How does a protein grip a patch of loops where aromatic rings sit among hydroxyl groups and charges of both signs? It has to cover the rings while finding partners for the polar groups it takes away from water. That is our problem on an amidase from Pseudonocardiaceae, and our binder is a nanobody.

Here is the target: MRIAITLAAAAIALSACGMPDQDSDQGADGSPQAAPTTETTTSAPATAQTTEKPRSTPSAGTKQVRIVDFVFEPGDITVPVGTTVVWQQLDDSTHTVDFDDGEKSGDMAKGDTYRHTFDTPGKYPYLCFYHPRMTGTVTVTG

Here is the starting design: QVQLQESGGGLVQPGGSLRLSCAASGTGASLFGAGWYRQAPGKERELVASIASNGGTRYAESVEGRFTISRDNVKNTLYLQMNSLKPEDTAMYYCRDMDRGSWGQGTQVTVSS

Predicted complex (target, then binder):
Amino acid sequence: MRIAITLAAAAIALSACGMPDQDSDQGADGSPQAAPTTETTTSAPATAQTTEKPRSTPSAGTKQVRIVDFVFEPGDITVPVGTTVVWQQLDDSTHTVDFDDGEKSGDMAKGDTYRHTFDTPGKYPYLCFYHPRMTGTVTVTG
Amino acid sequence: QVQLQESGGGLVQPGGSLRLSCAASGTGASLFGAGWYRQAPGKERELVASIASNGGTRYAESVEGRFTISRDNVKNTLYLQMNSLKPEDTAMYYCRDMDRGSWGQGTQVTVSS
Repeated sequence: MRIAITLAAAAIALSACGMPDQDSDQGADGSPQAAPTTETTTSAPATAQTTEKPRSTPSAGTKQVRIVDFVFEPGDITVPVGTTVVWQQLDDSTHTVDFDDGEKSGDMAKGDTYRHTFDTPGKYPYLCFYHPRMTGTVTVTG
Repeated sequence: QVQLQESGGGLVQPGGSLRLSCAASGTGASLFGAGWYRQAPGKERELVASIASNGGTRYAESVEGRFTISRDNVKNTLYLQMNSLKPEDTAMYYCRDMDRGSWGQGTQVTVSS
């Protein structure tokens, strides 16, 4: 058995396996396949600037963090409230995203993603459980 | 270059105990971050217990209080003491090196009356 779990995404074998994940979902996999959400059509052109809006929340925001070579890259980010941050695990090692406030990703193998949407301004430090010197911070403004 | 070998599985009655071992060998065979996963037939592999490089441990809710993970840094061996075994603990158990991402071949645990 190979990386079955990691391949929860890639077990999509042929039906979609050739994708540099743009989104696809091939078929329905019981393992959480996160594909569809990422295509936040919110980037839809015209809407983004309805302008007449005073308190805009640019709810279309998504920010990527790569987990690679035992670091979170970028390690420190600042995003507006409402942003969804997506961690992509690219290491053969196992990592986690463990926030000081108790929110946790669980174990992430190569190819896994973890998403969290921040709705409250503040600073959110986090680390990897297995490698505590791997740290990062999400600062949420609003 | 690091090889992982599990042992200690077998058939046991409900309520019984088993101790699994995972020996690491080969060049650079240190196990600092490591864990045990299990896979029952028809199910996905799931984490059972893990230990971080600093010694912190973590357990699946279904085994907390019954299983204990430990590590012997001199022997480069990871252990899983399993007490109060239940039929739902039946699975193939795999050791994983969390730092290198390698897996062992697995050892079968069967809990059956």

Every structure and binding outcome we discuss is computed rather than measured. Numbering runs sequentially along each chain, without an antibody scheme.

At the start, the binder's second recognition loop, CDR2, lies against the target's Phe129 and Tyr130, while CDR3 meets the target's Ser93, Thr94 and His131. Each round mutates the best design so far, which we call the baseline.

## Round 1: Met98 to His

The binder's Met98, in CDR3, rests against target Thr94 and Tyr130 and shares a backbone hydrogen bond with Thr94. If His is introduced here, binding is predicted to weaken. No reliable docked arrangement emerges, perhaps because a rigid ring cannot follow methionine's flexible path. Met98 stays.

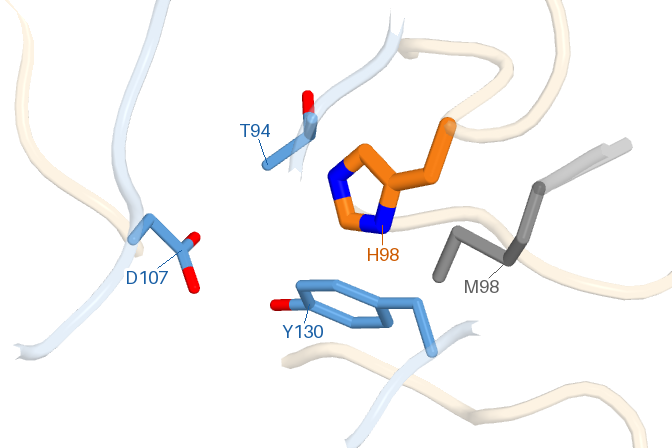
Met98 to His near target Thr94 and Tyr130, with the old side chain gray, the new one orange and target residues blue. In every panel, a dashed line is a polar contact in that particular model; the text counts only contacts that most of the models share.

## Round 2: Asp99 to Gly

Next door, the binder's Asp99 hydrogen-bonds to target His131 and, through its backbone, to Ser93. Carrying Gly, the modelled complex appears less stable than the baseline. Its geometry is uncertain, but losing the side chain plausibly costs the His131 bond and loosens the loop.

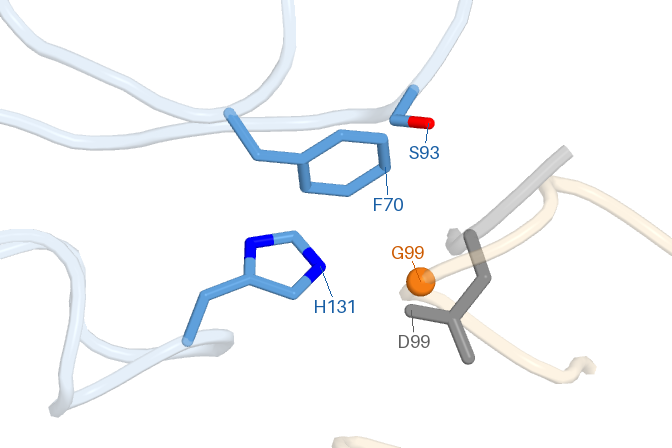
Asp99 to Gly, with target Phe70, Ser93 and His131.

## Round 3: Gly56 to Phe

Gly56, in the binder's CDR2, only grazes target Phe129. Phe here is predicted to be neutral for binding. The new ring lies against Phe129 and the binder shifts, yet the added contact brings no clear gain, so the baseline stands.

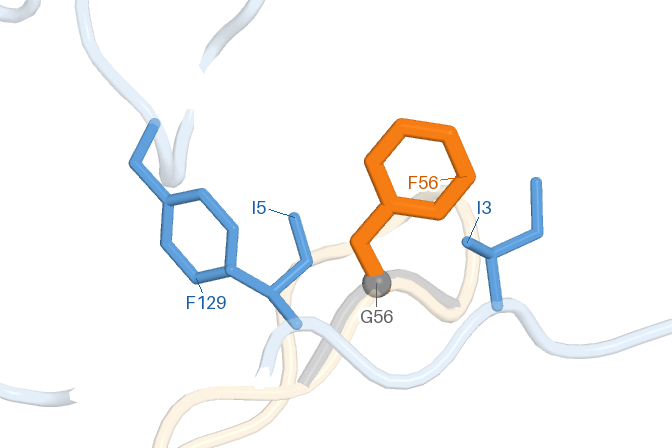
Gly56 to Phe near target Ile3, Ile5 and Phe129, with the old binder overlaid on the new pose.

## Round 4: Ser50 to Tyr

The binder's Ser50 sits against target Tyr130 and hydrogen-bonds to it. Tyr is worth a look, because it impairs predicted binding. The variant cannot be placed with confidence; a second large ring probably has no room here.

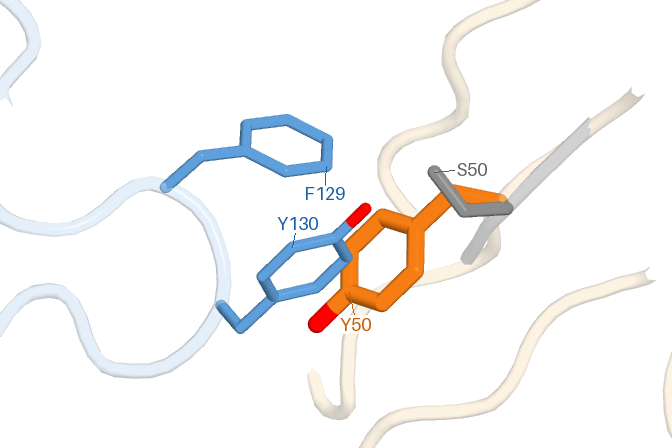
Ser50 to Tyr, overlaid on the earlier pose beside target Phe129 and Tyr130.

## Round 5: Ser50 to Gly

Now the same serine becomes Gly, losing the hydroxyl that bonds to target Tyr130. The computed verdict: strongly beneficial. The binder repositions, and Gly50 hardly brushes target Phe129 and Tyr130. Room to settle may be worth more than that hydrogen bond. Gly50 enters the baseline.

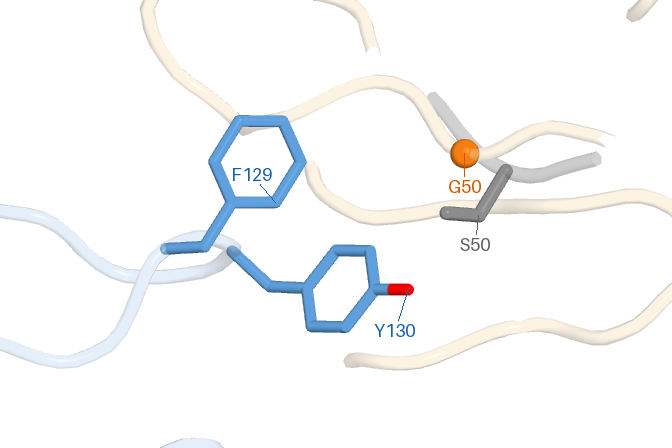
Ser50 to Gly, with target Phe129 and Tyr130.

## Round 6: Gly50 to Ser, Ser53 to Val, Gly56 to Arg

Both binder glycines make only glancing contact, while Ser53 holds the backbone of target Tyr130 through its own backbone and hydroxyl. Together, these mutations likely disfavor complex formation in the prediction.

In a shifted pose, Ser50 regains its bond and Arg56 meets target Phe129. Val53 keeps the backbone bond and touches target His131, but lacks the hydroxyl. Restoring Ser50 is a reasonable suspect, though we cannot separate the three. None is kept.

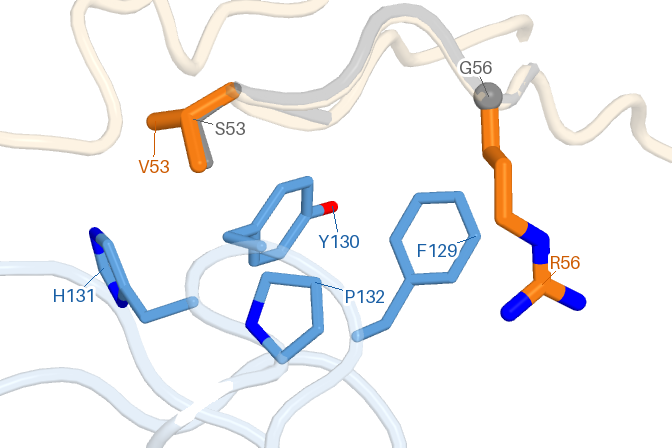
Ser53 to Val and Gly56 to Arg near target Phe129, Tyr130 and His131, with the old binder overlaid on the new pose.

## Round 7: Asp99 to Asn

We return to the binder's Asp99, partner of target Ser93 and His131. If Asn replaces it, binding is expected to weaken. Both hydrogen bonds survive, so the contacts do not explain the loss, although the negative charge may matter. Asp99 stays.

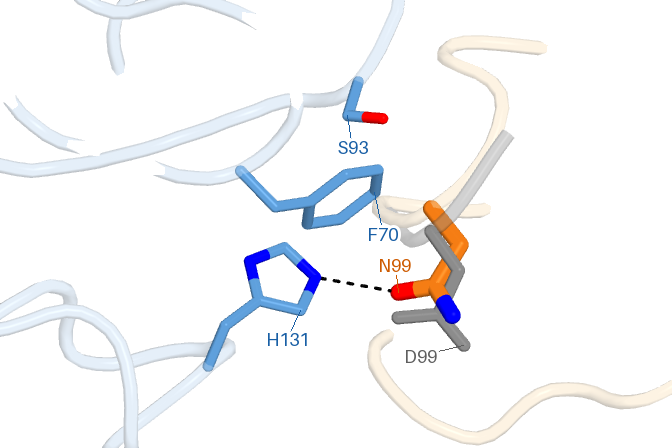
Asp99 to Asn, with target Phe70, Ser93 and His131.

## Round 8: Gly33 to Ala

Gly33, in the binder's CDR1, has no consistent contact with the target. Carrying Ala, the modelled complex appears far more stable than the baseline. The pose adjusts and the new methyl meets target Tyr130, possibly filling a small gap while stiffening the loop. We carry Ala33 forward.

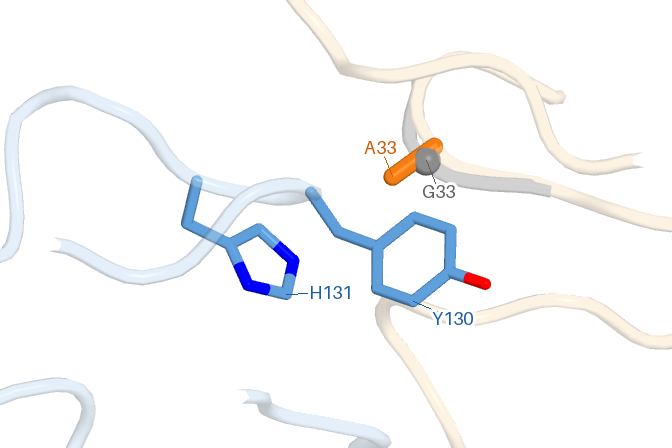
Gly33 to Ala near target Tyr130 and His131, with the old binder overlaid on the new pose.

## Round 9: Ile51 to Leu

The binder's Ile51 scarcely reaches target Phe129 and Tyr130. Leu is neutral for predicted binding. The pose moves, but contact remains marginal, suggesting that this side chain contributes little directly. We keep Ile51.

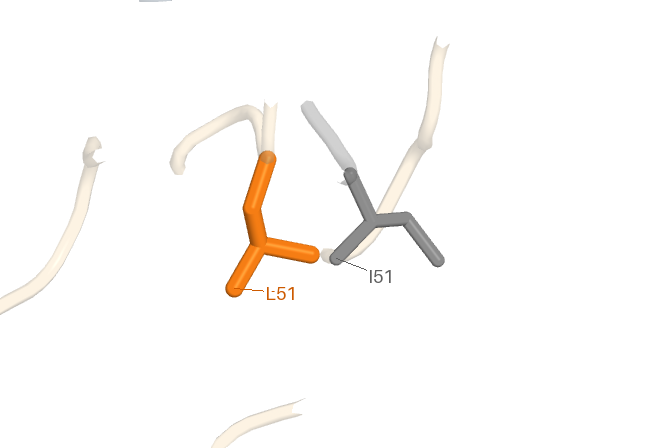
Ile51 to Leu, with no target residue near enough to draw.

## Round 10: Ser53 to Ile, Asn54 to Asp, Asp99 to Thr

In the baseline, Ser53 bonds to the backbone of target Tyr130, Asn54 leans on target Pro132, and Asp99 bonds to target Serra93 and His131. This combination deserves attention because it impairs computed binding.

The binder shifts, with Asp54 and Thr99 preserving their predecessors' contacts. Thr99 also reaches target Phe70, and Ile53 reaches target His131 while keeping only its backbone bond. The lost hydroxyl or the relocated charge could be responsible. The baseline stands.

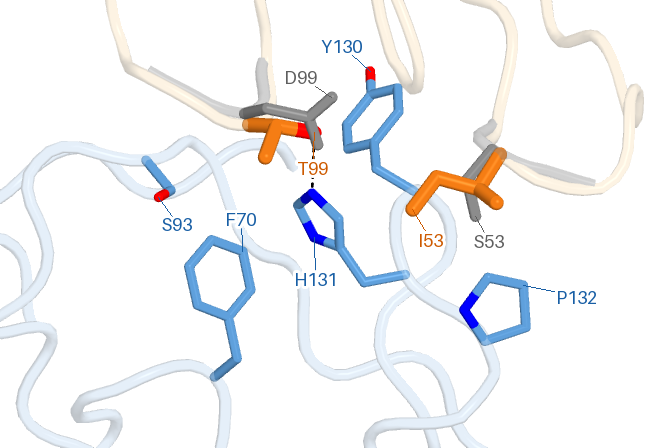
Asp99 to Thr and Ser53 to Ile, with target Phe70, Ser93, Tyr130 and His131.

## Round 11: Arg58 to Tyr

The binder's Arg58 forms a salt bridge with target Asp98 and lies on Phe129, close to the like charge of target Lys104. The predicted verdict on Tyr: strongly detrimental. Contact with Phe129 persists in a shifted pose, but the salt bridge is gone. That attraction apparently outweighs any repulsion from Lys104.

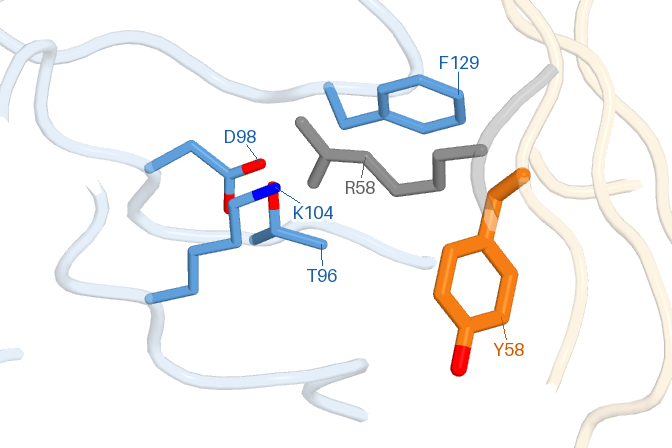
Arg58 to Tyr, with target Asp98, Lys104 and Phe129.

## Round 12: Ser53 to Thr, Gly56 to Asn, Met98 to Gln

The binder's Ser53 bonds to the backbone of target Tyr130, Gly56 skims target Phe129, and Met98 covers target Thr94 and Tyr130. In the prediction, this trio likely favors complex formation.

As the pose shifts, Thr53 retains both hydrogen bonds and touches target Gln22, while Asn56 settles against target Phe129. Gln98 keeps methionine's contacts and adds hydrogen bonds to Thr94 and Tyr130. An amide plausibly suits those hydroxyl-bearing neighbors, but the gain belongs to the group. All three enter the baseline.

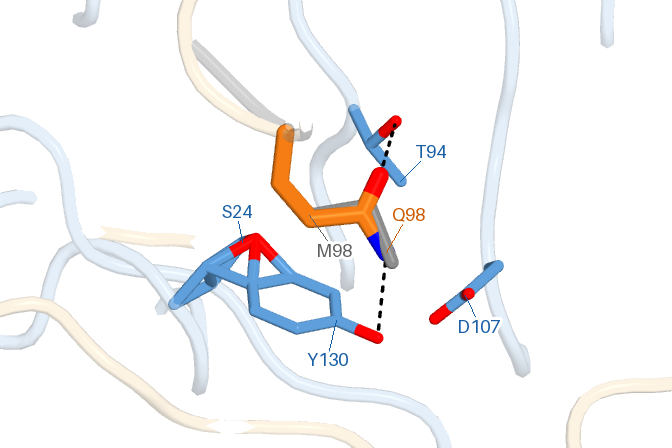
Met98 to Gln near target Thr94 and Tyr130, with the old binder overlaid on the new pose.

## Round 13: Ala52 to Leu

The binder's Ala52 nestles against target Phe129 and Tyr130. If Leu is introduced, predicted binding weakens sharply. No dependable pose is found, suggesting that a space suited to a methyl cannot take a larger, branched chain.

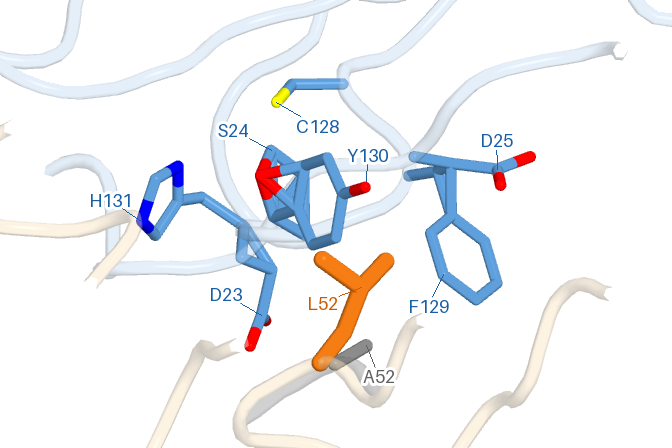
Ala52 to Leu, overlaid on the earlier pose near target Phe129, Tyr130 and His131.

## Round 14: Arg58 to Ser

The binder's Arg58 still pairs with target Asp98 and now lies against both Lys104 and Phe129. Carrying Ser, the modelled complex appears less stable than the baseline. The binder moves, and this position retains only the Phe129 contact. With large and small replacements both losing ground, the missing salt bridge is the likely common cause.

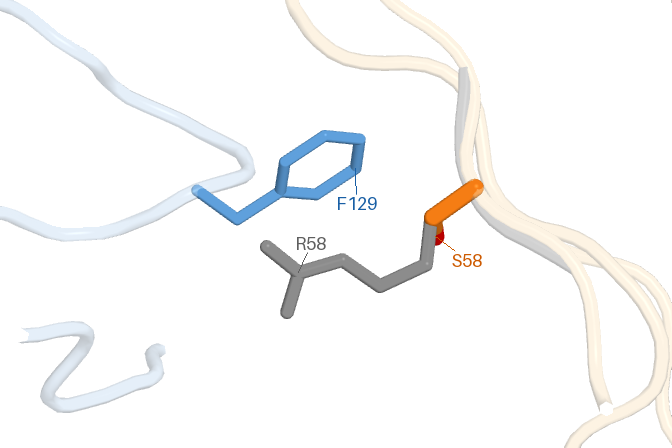
Arg58 to Ser beside target Phe129, with the old binder overlaid on the new pose.

## Round 15: Gln98 to Ala

The binder's Gln98 both touches and hydrogen-bonds to target Thr94 and Tyr130. Ala is predicted to be unfavorable for binding. The backbone bond and Tyr130 packing remain, but the side-chain bonds and Thr94 packing vanish. The shifted binder gains a salt bridge from Arg58 to target Asp107, apparently too little compensation. This supports a role for glutamine's side chain, which we keep.

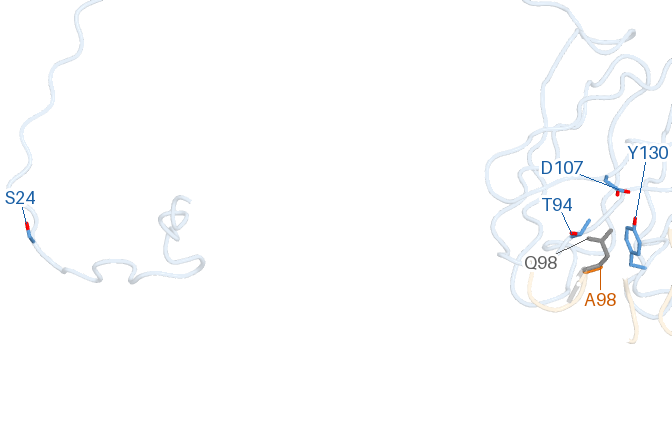
Gln98 to Ala, with target Thr94, Asp107 and Tyr130.

## Round 16: Ala52 to Tyr, Arg100 to His, Gly101 to Gln

The binder's Ala52 fits against target Phe129 and Tyr130, whereas Arg100 and Gly101 only skirt target Asp92 and Ser93. This set is worth a look, because it severely impairs predicted binding. There is no trustworthy pose to inspect. Crowding at position 52 would agree with the leucine result, though the other mutations may contribute. None is kept.

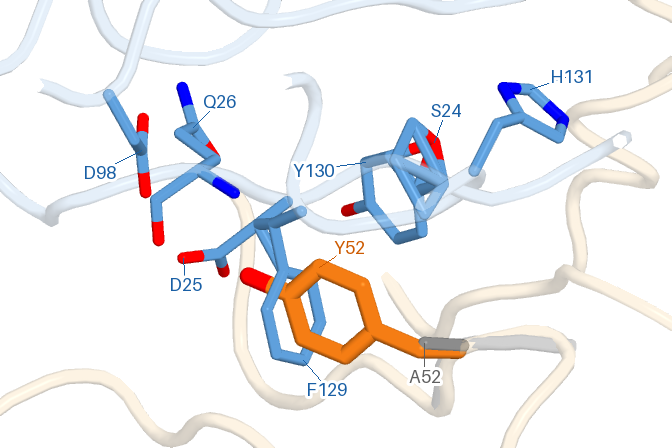
Ala52 to Tyr, overlaid on the earlier pose near target Phe129, Tyr130 and His131.

## What this target wants

The best design carries Gly33 to Ala, Ser50 to Gly, Ser53 to Thr, Gly56 to Asn and Met98 to Gln. It has a confidently modelled interface and is predicted to bind far better than the start.

Its sequence is: QVQLQESGGGLVQPGGSLRLSCAASGTGASLFAAGWYRQAPGKERELVAGIATNGNTRYAESVEGRFTISRDNVKNTLYLQMNSLKPEDTAMYYCRDQDRGSWGQGTQVTVSS

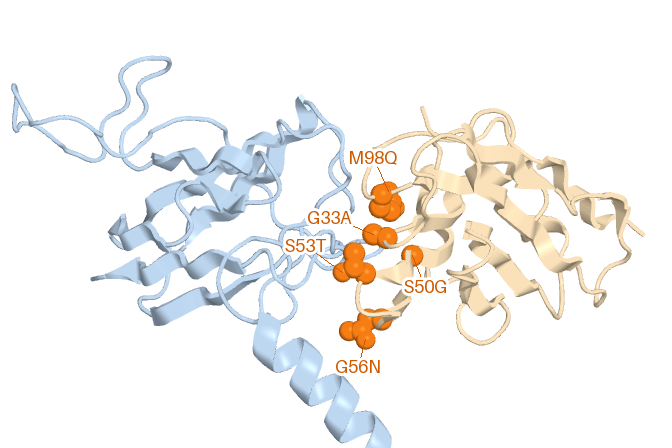
The whole final complex, with the target pale blue, the binder pale orange and side chains that differ from the start as orange spheres.

Around the target's Phe129 and Tyr130, the predictions favor small binder residues: Ala33, Gly50 and Ala52. Beside these they favor well-matched polar groups: a hydroxyl at position 53 for the backbone of target Tyr130, Arg58 for target Asp98, Gln98 for target Thr94 and Tyr130, and Asp99 for target His131. The binder's Tyr37 and Arg96 also hydrogen-bond to target Asp107 and Thr94, respectively, but remain untested. Binder positions 51 and 56 appear more forgiving.

The predictions argue against bulk at binder positions 50 and 52, against His or Ala at 98, and against removing the charge at 58 or 99, even when the hydrogen bonds survive.